# Mutating a nanobody against an XRE family transcriptional regulator

The target is a DNA-binding XRE family transcriptional regulator from Phyllobacteriaceae, possibly a single domain of it: MRLRSVFARNLRLLRQATGLSQEQLADLAGLDRNYVGKLEREENSPTVDTLEVLALALQVDVEKLIRRNGP

The starting binder is a nanobody (VHH) of 123 residues: DVQLVESGGGLVQPGGSLRLSCAASGFTVIDFHMGWFRQAPGKEREFIGAIFKNGDKTFYAVSEWGRFTISRDNSKNTLYLQMNSLRPEDTAVYYCAAIRRRAIVQEKFYDYWGQGTLVTVSS

Computed backbone of the complex, before any changes:
């Protein structure tokens, strides 16, 4: 599985575990309102800085976002 | 003029509870994301949690899980922080803040800040 697909899956699962909408997570992380949705649909590849702000907002280690066997 | 005024700080025994208030003027609290931060002596200011605009959804820093509750009273234009099971390491100046934009967990993007209220947890 491509790393972008691993990230998109893990992001969705981690976000859903918090009960946050895509827009609410974007608001927490300081990302554009639609960007989390684009990431989860694999329409964009995240930058390293995007991984950092998402990990901060989700309160997880950044490795959980790219962990191949699930978050 | 926009103003945030915290109150309710003071001296409390370990294991005790305290409710902080943040009265807002110059804007309506439901229209902003509202956050609580604290700064212990010699430490950087840290995010405690927030309540999202236009609703009741809250989000808390993991370190404060279960002990603190944020609420908002729109009729009084006031934000609250209920703190339970207080410990000496909770001693800090507590700040409320409002953010119009995104980046709720990052203090550098908050537009308005209160002056802070001191909470001391000591025997």
């Amino acid at each position: 599985m491509r790393l972008r697909s691993v990230f998109a899956r893990n992001l969705r699962l981690l976000r859903q575990a918090t009960g946050l909408s895509q827009e609410q997570l974007a608001d927490l992380a300081g990302l554009d309102r639609n960007y989390v949705g684009k990431l989860e649909r694999e329409e964009n590849s995240p930058t390293v800085d995007t991984l950092e702000v998402l990990a901060l907002a989700l309160q997880v280690d950044v490795e959980k976002l790219i962990r191949r066997n699930g978050p | 003029d926009v103003q945030l005024v915290e109150s309710g700080g003071g001296l409390v025994q370990p294991g005790g509870s305290l409710r902080l208030s943040c009265a807002a003027s110059g804007f309506t609290v439901i229209d902003f994301h509202m956050g609580w931060f604290r700064q212990a002596p010699g430490k950087e200011r840290e995010f405690i949690g927030a309540i999202f605009k236009n609703g009741d959804k809250t989000f808390y820093a993991v370190s404060e899980w279960g002990r603190f509750t944020i609420s908002r009273d729109n009729s009084k234009n006031t934000l609250y922080l209920q703190m339970n099971s207080l410990r000496p390491e909770d001693t800090a100046v507590y700040y409320c803040a409002a953010i119009r934009r995104r980046a709720i967990v990052q203090e550098k993007f908050y537009d308005y800040w209160g002056q802070g209220t001191l909470v001391t947890v000591s025997s």

Residues are numbered sequentially along each chain, not by an antibody scheme. Nothing here has been assayed; all structures and effects on binding are a model's predictions.

In the starting complex, the binder gathers around target Leu28, a hydrophobic residue on a helix. CDR2 covers it along with target Leu20, Gln24 and Gln59, while CDR3 meets it along with target Asp27, Gly30, Leu31 and Leu56. Binder framework residues Tyr60 and Val62 hydrogen-bond through their backbones to target Gln59. Each design is made from, and compared with, the best one so far, called the template.

## The periphery of CDR1 and CDR2

Design 1 combines F32Y in CDR1 with N54G in CDR2. Neither Phe32 nor Asn54 of the binder is in stable contact with the target. In the prediction, the mutant looks much like the template. The new residues make no lasting contact either, which probably explains why an added hydroxyl and a deleted side chain matter so little. Neither mutation is kept.

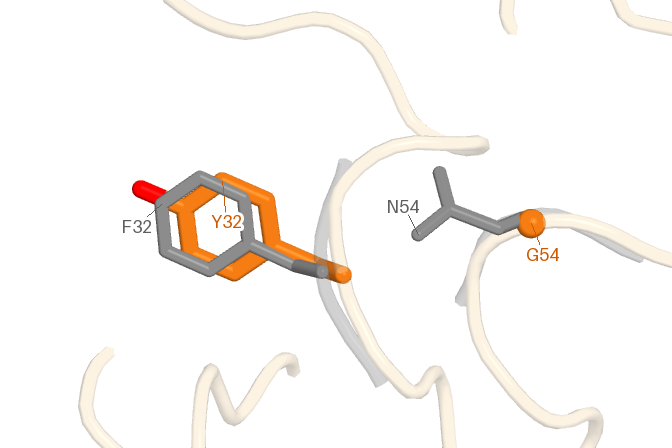
F32Y and N54G, with no target residue near enough to draw; in all close-ups, old side chains are gray, new ones orange and target residues blue. Throughout, dashed lines are the polar contacts of just the one model drawn; only those that persist from model to model count as bonds in the text.

## The loops around target Asp27 and Leu28

Design 2 carries F52W and A103V. Binder Phe52, in CDR2, rests against target Leu20, Gln24 and Leu28, while binder Ala103, in CDR3, pairs its backbone with that of target Asp27. Per the model, these mutations probably lower affinity, and they are dropped. The variant cannot be placed reliably on the target. Both side chains grow, so crowding is plausible, but neither can be singled out.

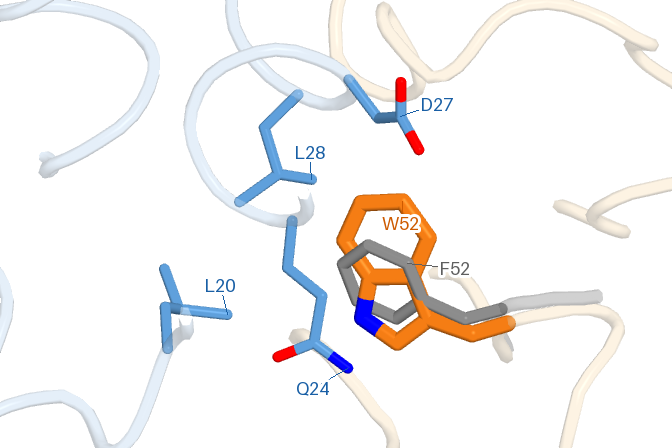
F52W, superposed on the template's pose, with target Leu20, Gln24, Asp27 and Leu28.

Design 3 changes neighbouring CDR3 residues through I104Y and V105I. Binder Ile104 lies against target Asp27 and Leu28 and hydrogen-bonds to their backbones, and binder Val105 touches target Leu28 and Leu56. The predicted affinity trails that of the template, which stays. No dependable binding mode emerges. A long, polar-tipped ring and an extra methyl group may together fit the target's leucines less well than the compact originals.

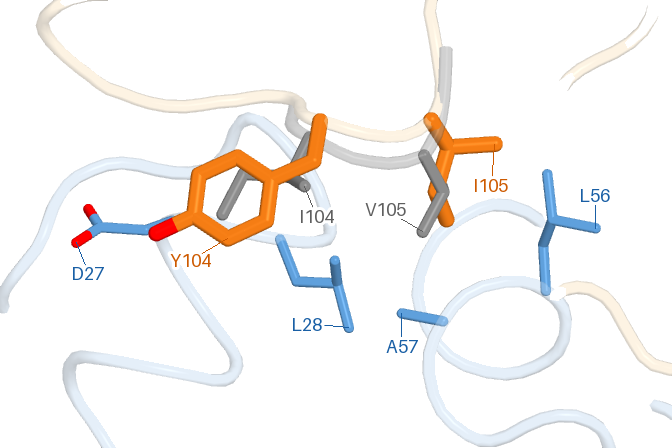
I104Y and V105I beside target Asp27, Leu28, Leu56 and Ala57.

Design 4 introduces D56G in CDR2 and I99Q in CDR3, where binder Asp56 and Ile99 have no persistent target contact. With these mutations, the binder is predicted to end up binding worse, and neither is retained. Its position on the target becomes uncertain. Contacts do not explain this, although a flexible glycine or a long polar glutamine could alter loop shape.

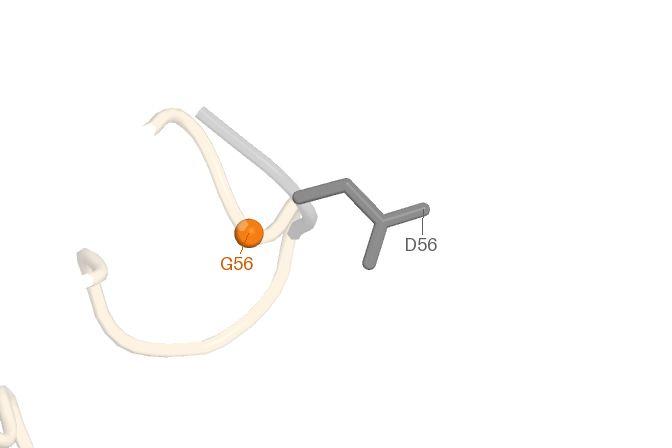
D56G, superposed on the template's pose, with no target residue close enough to draw.

Design 5 pairs A103H with I104W, replacing the CDR3 residues whose backbone bonds to target Asp27 and Leu28. As modelled, the mutant looks like a step backward and is set aside. No convincing complex forms. Backbone pairing requires the chains to approach closely, which adjacent bulky rings may prevent.

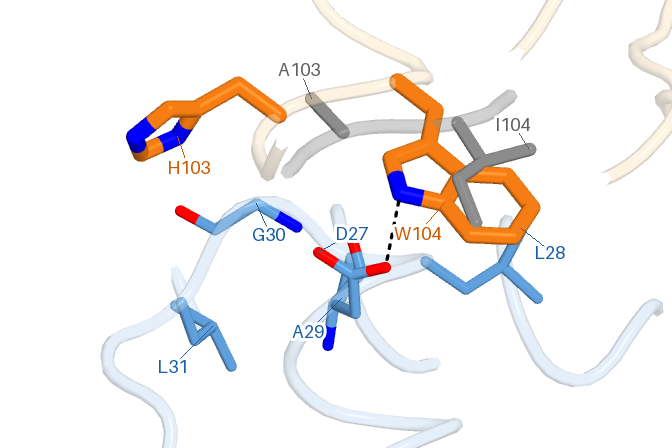
A103H and I104W with the target stretch from Asp27 to Leu31.

Design 6 combines H33G and I104P. Binder His33, in CDR1, leans on target Asp27, which binder Ile104 also engages along with target Leu28. According to the model, the pair probably weakens binding, so the template stands. The new contacts are unresolved. Proline lacks an amide hydrogen and constrains the backbone, so it could disrupt the pairing, though losing the histidine may also contribute.

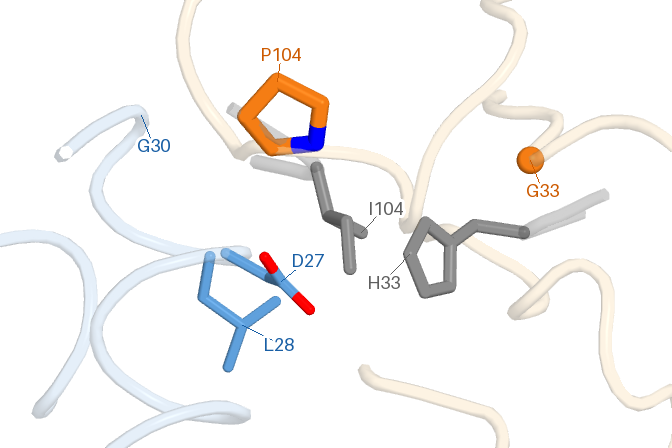
H33G and I104P near target Asp27, Leu28 and Gly30.

Design 7 makes F52T and I104D, replacing hydrophobic binder side chains that both touch target Leu28. The computed affinity falls below the template's, and the mutations are discarded. The model again settles on no clear arrangement. An aspartate beside target Leu28 and the acidic Asp27 would plausibly suffer both desolvation and repulsion, but its effect is not separated from that of the threonine.

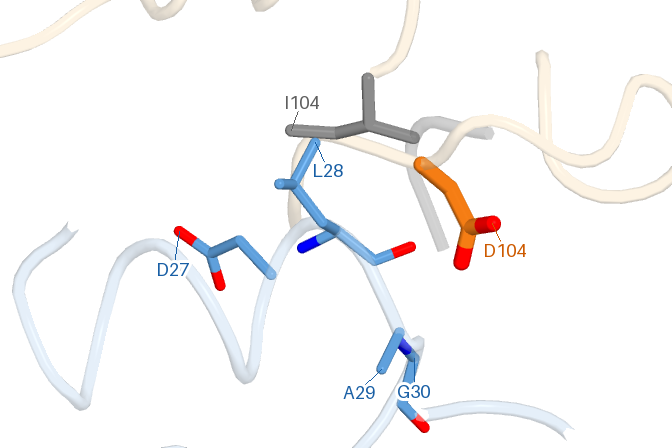
I104D, superposed on the template's pose, with target Asp27, Leu28, Ala29 and Gly30.

## The surface between target Leu28 and Gln59

Design 8 alters CDR2 with K57V and F59L. Binder Lys57 only grazes target Thr18, Gly19, Leu20 and Gln24, whereas binder Phe59 sits against target Leu20, Leu28 and Gln59. With this pair, the binder ends up binding far better in the prediction, and it becomes the template.

The pose shifts. Binder Leu59 now meets target Leu28, Ala57 and Gln59, while binder Val57 has no stable contact. Binder Phe47 gains target Leu56, binder Val105 reaches target Ala29, and binder Gln106 hydrogen-bonds to that alanine's backbone. In exchange, binder Phe52 leaves target Leu20 and Gln24, and binder Val62 loses its hydrogen bond to target Gln59. A smaller hydrophobic side chain at binder position 59 may let the nanobody seat better against the helices, although K57V could share the credit.

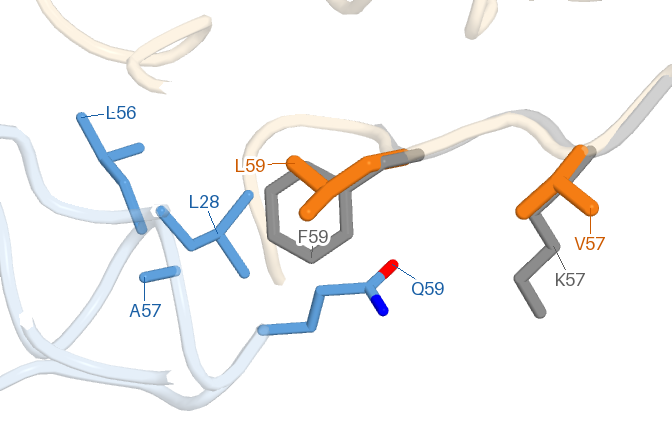
K57V and F59L, with the earlier binder superposed on the variant's pose, beside target Leu28, Leu56, Ala57 and Gln59.

Design 9 combines L59F with D111E. Binder Leu59 contacts target Leu28, Ala57 and Gln59, while binder Asp111, in CDR3, has no regular partner on the target. The modelled mutant looks like a large step backward and is not kept. The phenylalanine touches the same residues as the leucine, but binder Phe47 loses target Leu56 and binder Phe52 loses target Leu28. The ring may prop the surfaces apart, though an effect of the glutamate is not excluded.

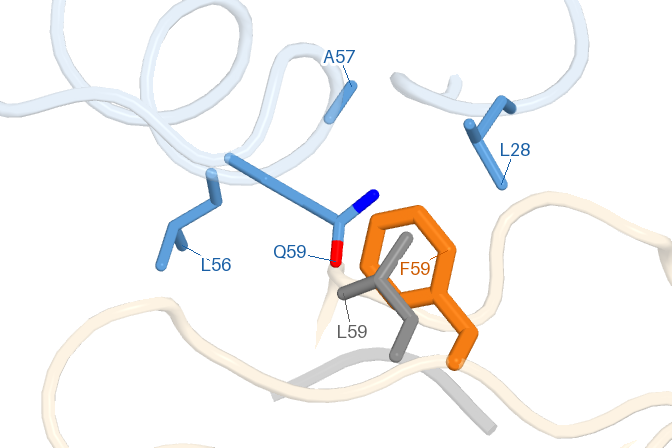
L59F among target Leu28, Leu56, Ala57 and Gln59.

Design 10 carries F52T and I104L; in this template, both original residues touch only target Leu28. Per the model, the mutations probably leave affinity about unchanged, and the template remains. Binder Thr52 makes no steady contact, but binder Leu104 both covers target Leu28 and pairs with its backbone, and binder Trp65 gains target Gln59 and Val60. These gains may offset the missing ring. The contrast with design 7 suggests that binder position 104 prefers an aliphatic side chain to a charged one, though the templates differ.

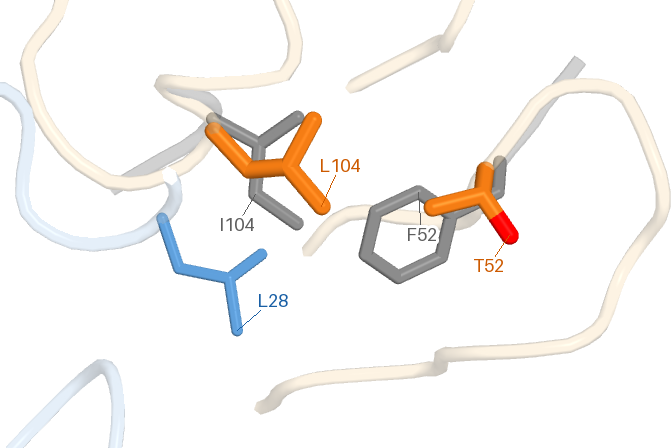
F52T and I104L with target Leu28.

Design 11 joins N54G to L59F. Binder Asn54 has no stable contact, and binder Leu59 lies against target Leu28, Ala57 and Gln59. The expected affinity trails the template's by a wide margin, and the design is dropped. No reliable pose is found. Since N54G was tolerated in design 1, suspicion falls on the phenylalanine, or on its combination with a looser CDR2.

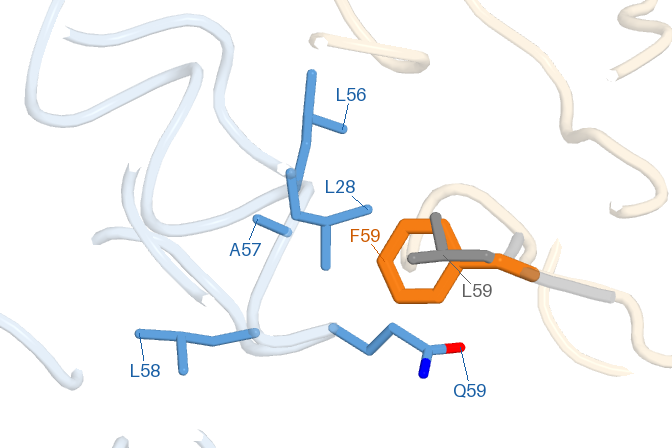
L59F, superposed on the template's pose, with target Leu28 and Leu56 through Gln59.

Design 12 makes L59Q and F109T, replacing the same leucine and a CDR3 phenylalanine that lies over target Gly30. With these changes, the binder is predicted to bind far worse, and neither is carried forward. Its placement cannot be trusted. Each mutation exchanges a hydrophobic contact residue for a polar one, so lost packing at either site is a reasonable explanation.

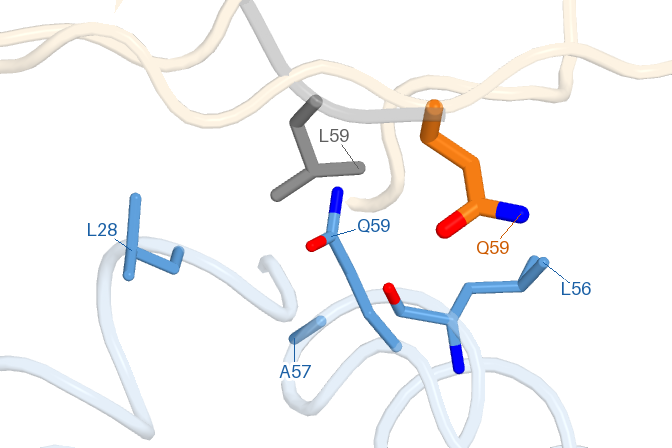
L59Q beside target Leu28, Leu56, Ala57 and Gln59.

## CDR1, CDR3 and binder position 59

Design 13 combines F32Y with I99T. Neither Phe32 nor Ile99 of the binder steadily touches the target. In the model, the mutant looks like an improvement, and it becomes the template. The new residues also lack stable contacts, but binder Trp65, in the framework, now rests on target Gln59. Any benefit is therefore probably indirect, perhaps through loop conformation. F32Y appeared in the neutral design 1, but with a different partner and template, so the gain cannot be assigned to I99T alone.

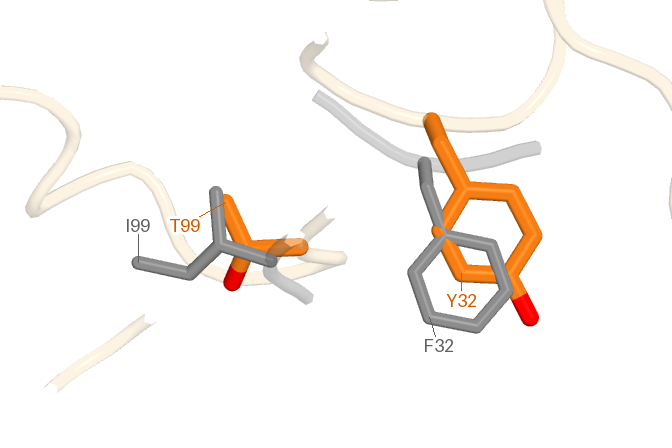
F32Y and I99T, with no target residue close enough to draw.

Design 14 pairs H33N with L59F. In this template, binder His33 has no lasting contact, and binder Leu59 touches target Leu28 and Gln59. The model indicates that the pair probably lowers affinity, so it is not adopted. Binder Asn33 gains no stable partner, while binder Phe59 keeps the leucine's contacts and adds target Ala57. The contacts do not account for the loss, and touching more residues need not mean a better fit.

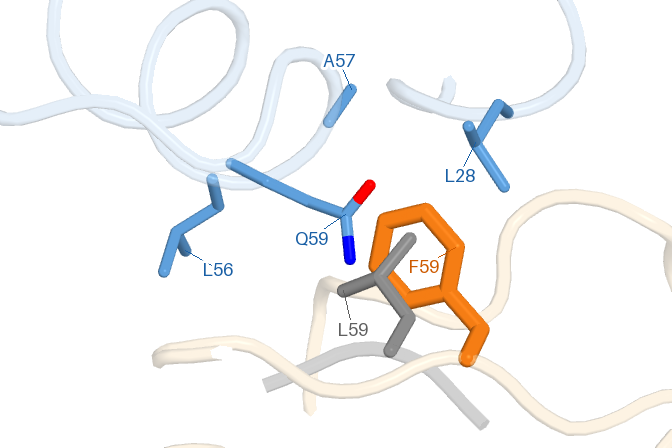
L59F with target Leu28, Leu56, Ala57 and Gln59.

Design 15 applies N54G and L59F to the present template, where binder Asn54 still lacks a steady contact and binder Leu59 meets target Leu28 and Gln59. The predicted affinity lies far below that of the template, which is retained. As in design 11, no credible complex emerges, suggesting that binder Tyr32 and Thr99 do not compensate for this pair.

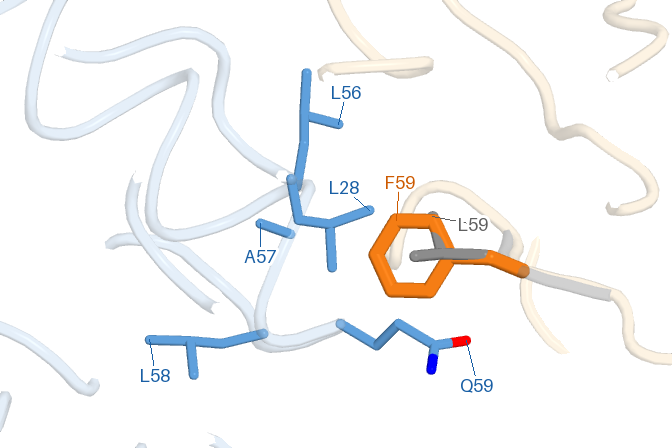
L59F, laid onto the template's pose, near target Leu28, Leu56, Ala57, Leu58 and Gln59.

Design 16 carries V29F and L59F. Binder Val29, in CDR1, has no consistent contact, unlike the leucine against target Leu28 and Gln59. Here the binder ends up with weaker predicted binding, and the template stays. Binder Phe29 finds no stable partner, and binder Phe59 keeps the leucine's contacts, but binder Trp65 parts from target Gln59. The ring at position 59 may disturb the adjoining framework packing.

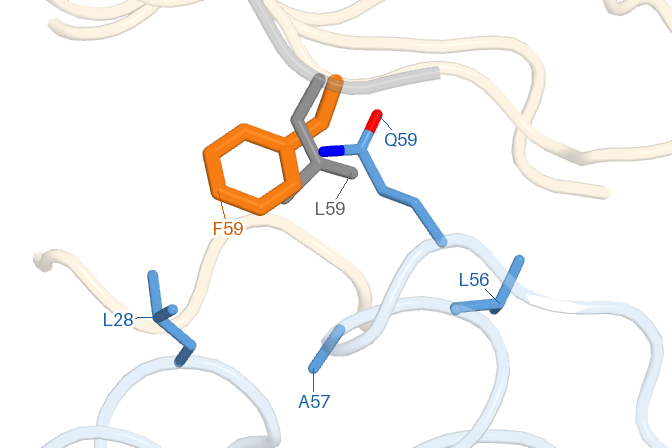
L59F against target Leu28, Leu56, Ala57 and Gln59.

Design 17 combines L59F, at the same contact with target Leu28 and Gln59, and T99G, at a CDR3 position with no steady target contact. The computed result looks like a step backward, and both mutations are dropped. Binder Phe59 adds target Ala57, binder Gly99 makes no lasting contact, and binder Trp65 again loses target Gln59. The recurrence suggests an effect of the shared phenylalanine, though glycine might also loosen CDR3.

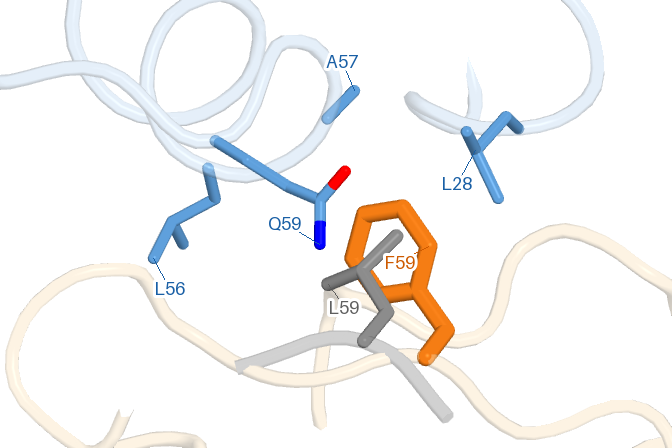
L59F and the surrounding target Leu28, Leu56, Ala57 and Gln59.

Design 18 makes L59F and I104V. Both original residues touch target Leu28, and the leucine also meets target Gln59. Per the model, the mutations probably reduce affinity, and they are not kept. Binder Phe59 adds target Ala57, but the shorter binder Val104 only brushes target Leu28. Binder Val62 and Trp65 lose target Val60 and Gln59, respectively. The likely reading is too much bulk at one position, possibly compounded by too little reach at the other.

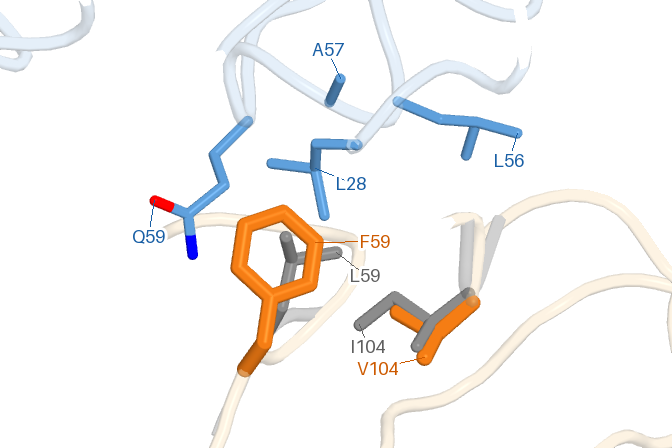
L59F and I104V with target Leu28, Leu56, Ala57 and Gln59.

## The interface as a whole

The best design overall is design 13, which carries F32Y, K57V, F59L and I99T: DVQLVESGGGLVQPGGSLRLSCAASGFTVIDYHMGWFRQAPGKEREFIGAIFKNGDVTLYAVSEWGRFTISRDNSKNTLYLQMNSLRPEDTAVYYCAATRRRAIVQEKFYDYWGQGTLVTVSS

It is predicted to bind far better than the starting nanobody, although confidence in its modelled interface is only moderate.

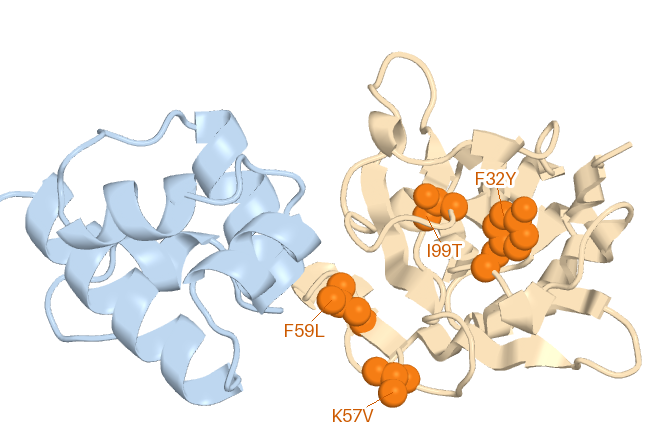
The final complex, with the target pale blue, the binder pale orange and the side chains that differ from the start as orange spheres.

The predictions favor hydrophobic cover of target Leu28, supplied by binder Phe52, Leu59 and Ile104. Leucine is the preferred residue tested at binder position 59. Every return to phenylalanine fares worse, as does the glutamine variant, although each comes with a second mutation. Binder position 104 appears to suit isoleucine or leucine, and with leucine there, threonine is tolerated at position 52.

Around this centre, the favored pose uses both framework and CDR3. In the framework, Phe47 covers target Leu56, the Tyr60 backbone hydrogen-bonds to target Gln59, Trp65 lies against that glutamine, and Val62 meets target Val60 and Asp61. In CDR3, Val105 touches target Ala29 and Leu56, Gln106 bonds to the backbone of target Ala29 and touches target Val53, and Phe109 lies over target Gly30. Binder Tyr32 and Thr99 are favored as a pair despite having no steady contact.

With the caution that all mutations come in pairs, the predictions argue against enlarging binder residues 103 to 105, placing aspartate or proline at 104, and making 59 and 109 polar together. They favor medium-sized aliphatic side chains at binder positions 59 and 104 that reach target Leu28 while leaving the surrounding packing intact.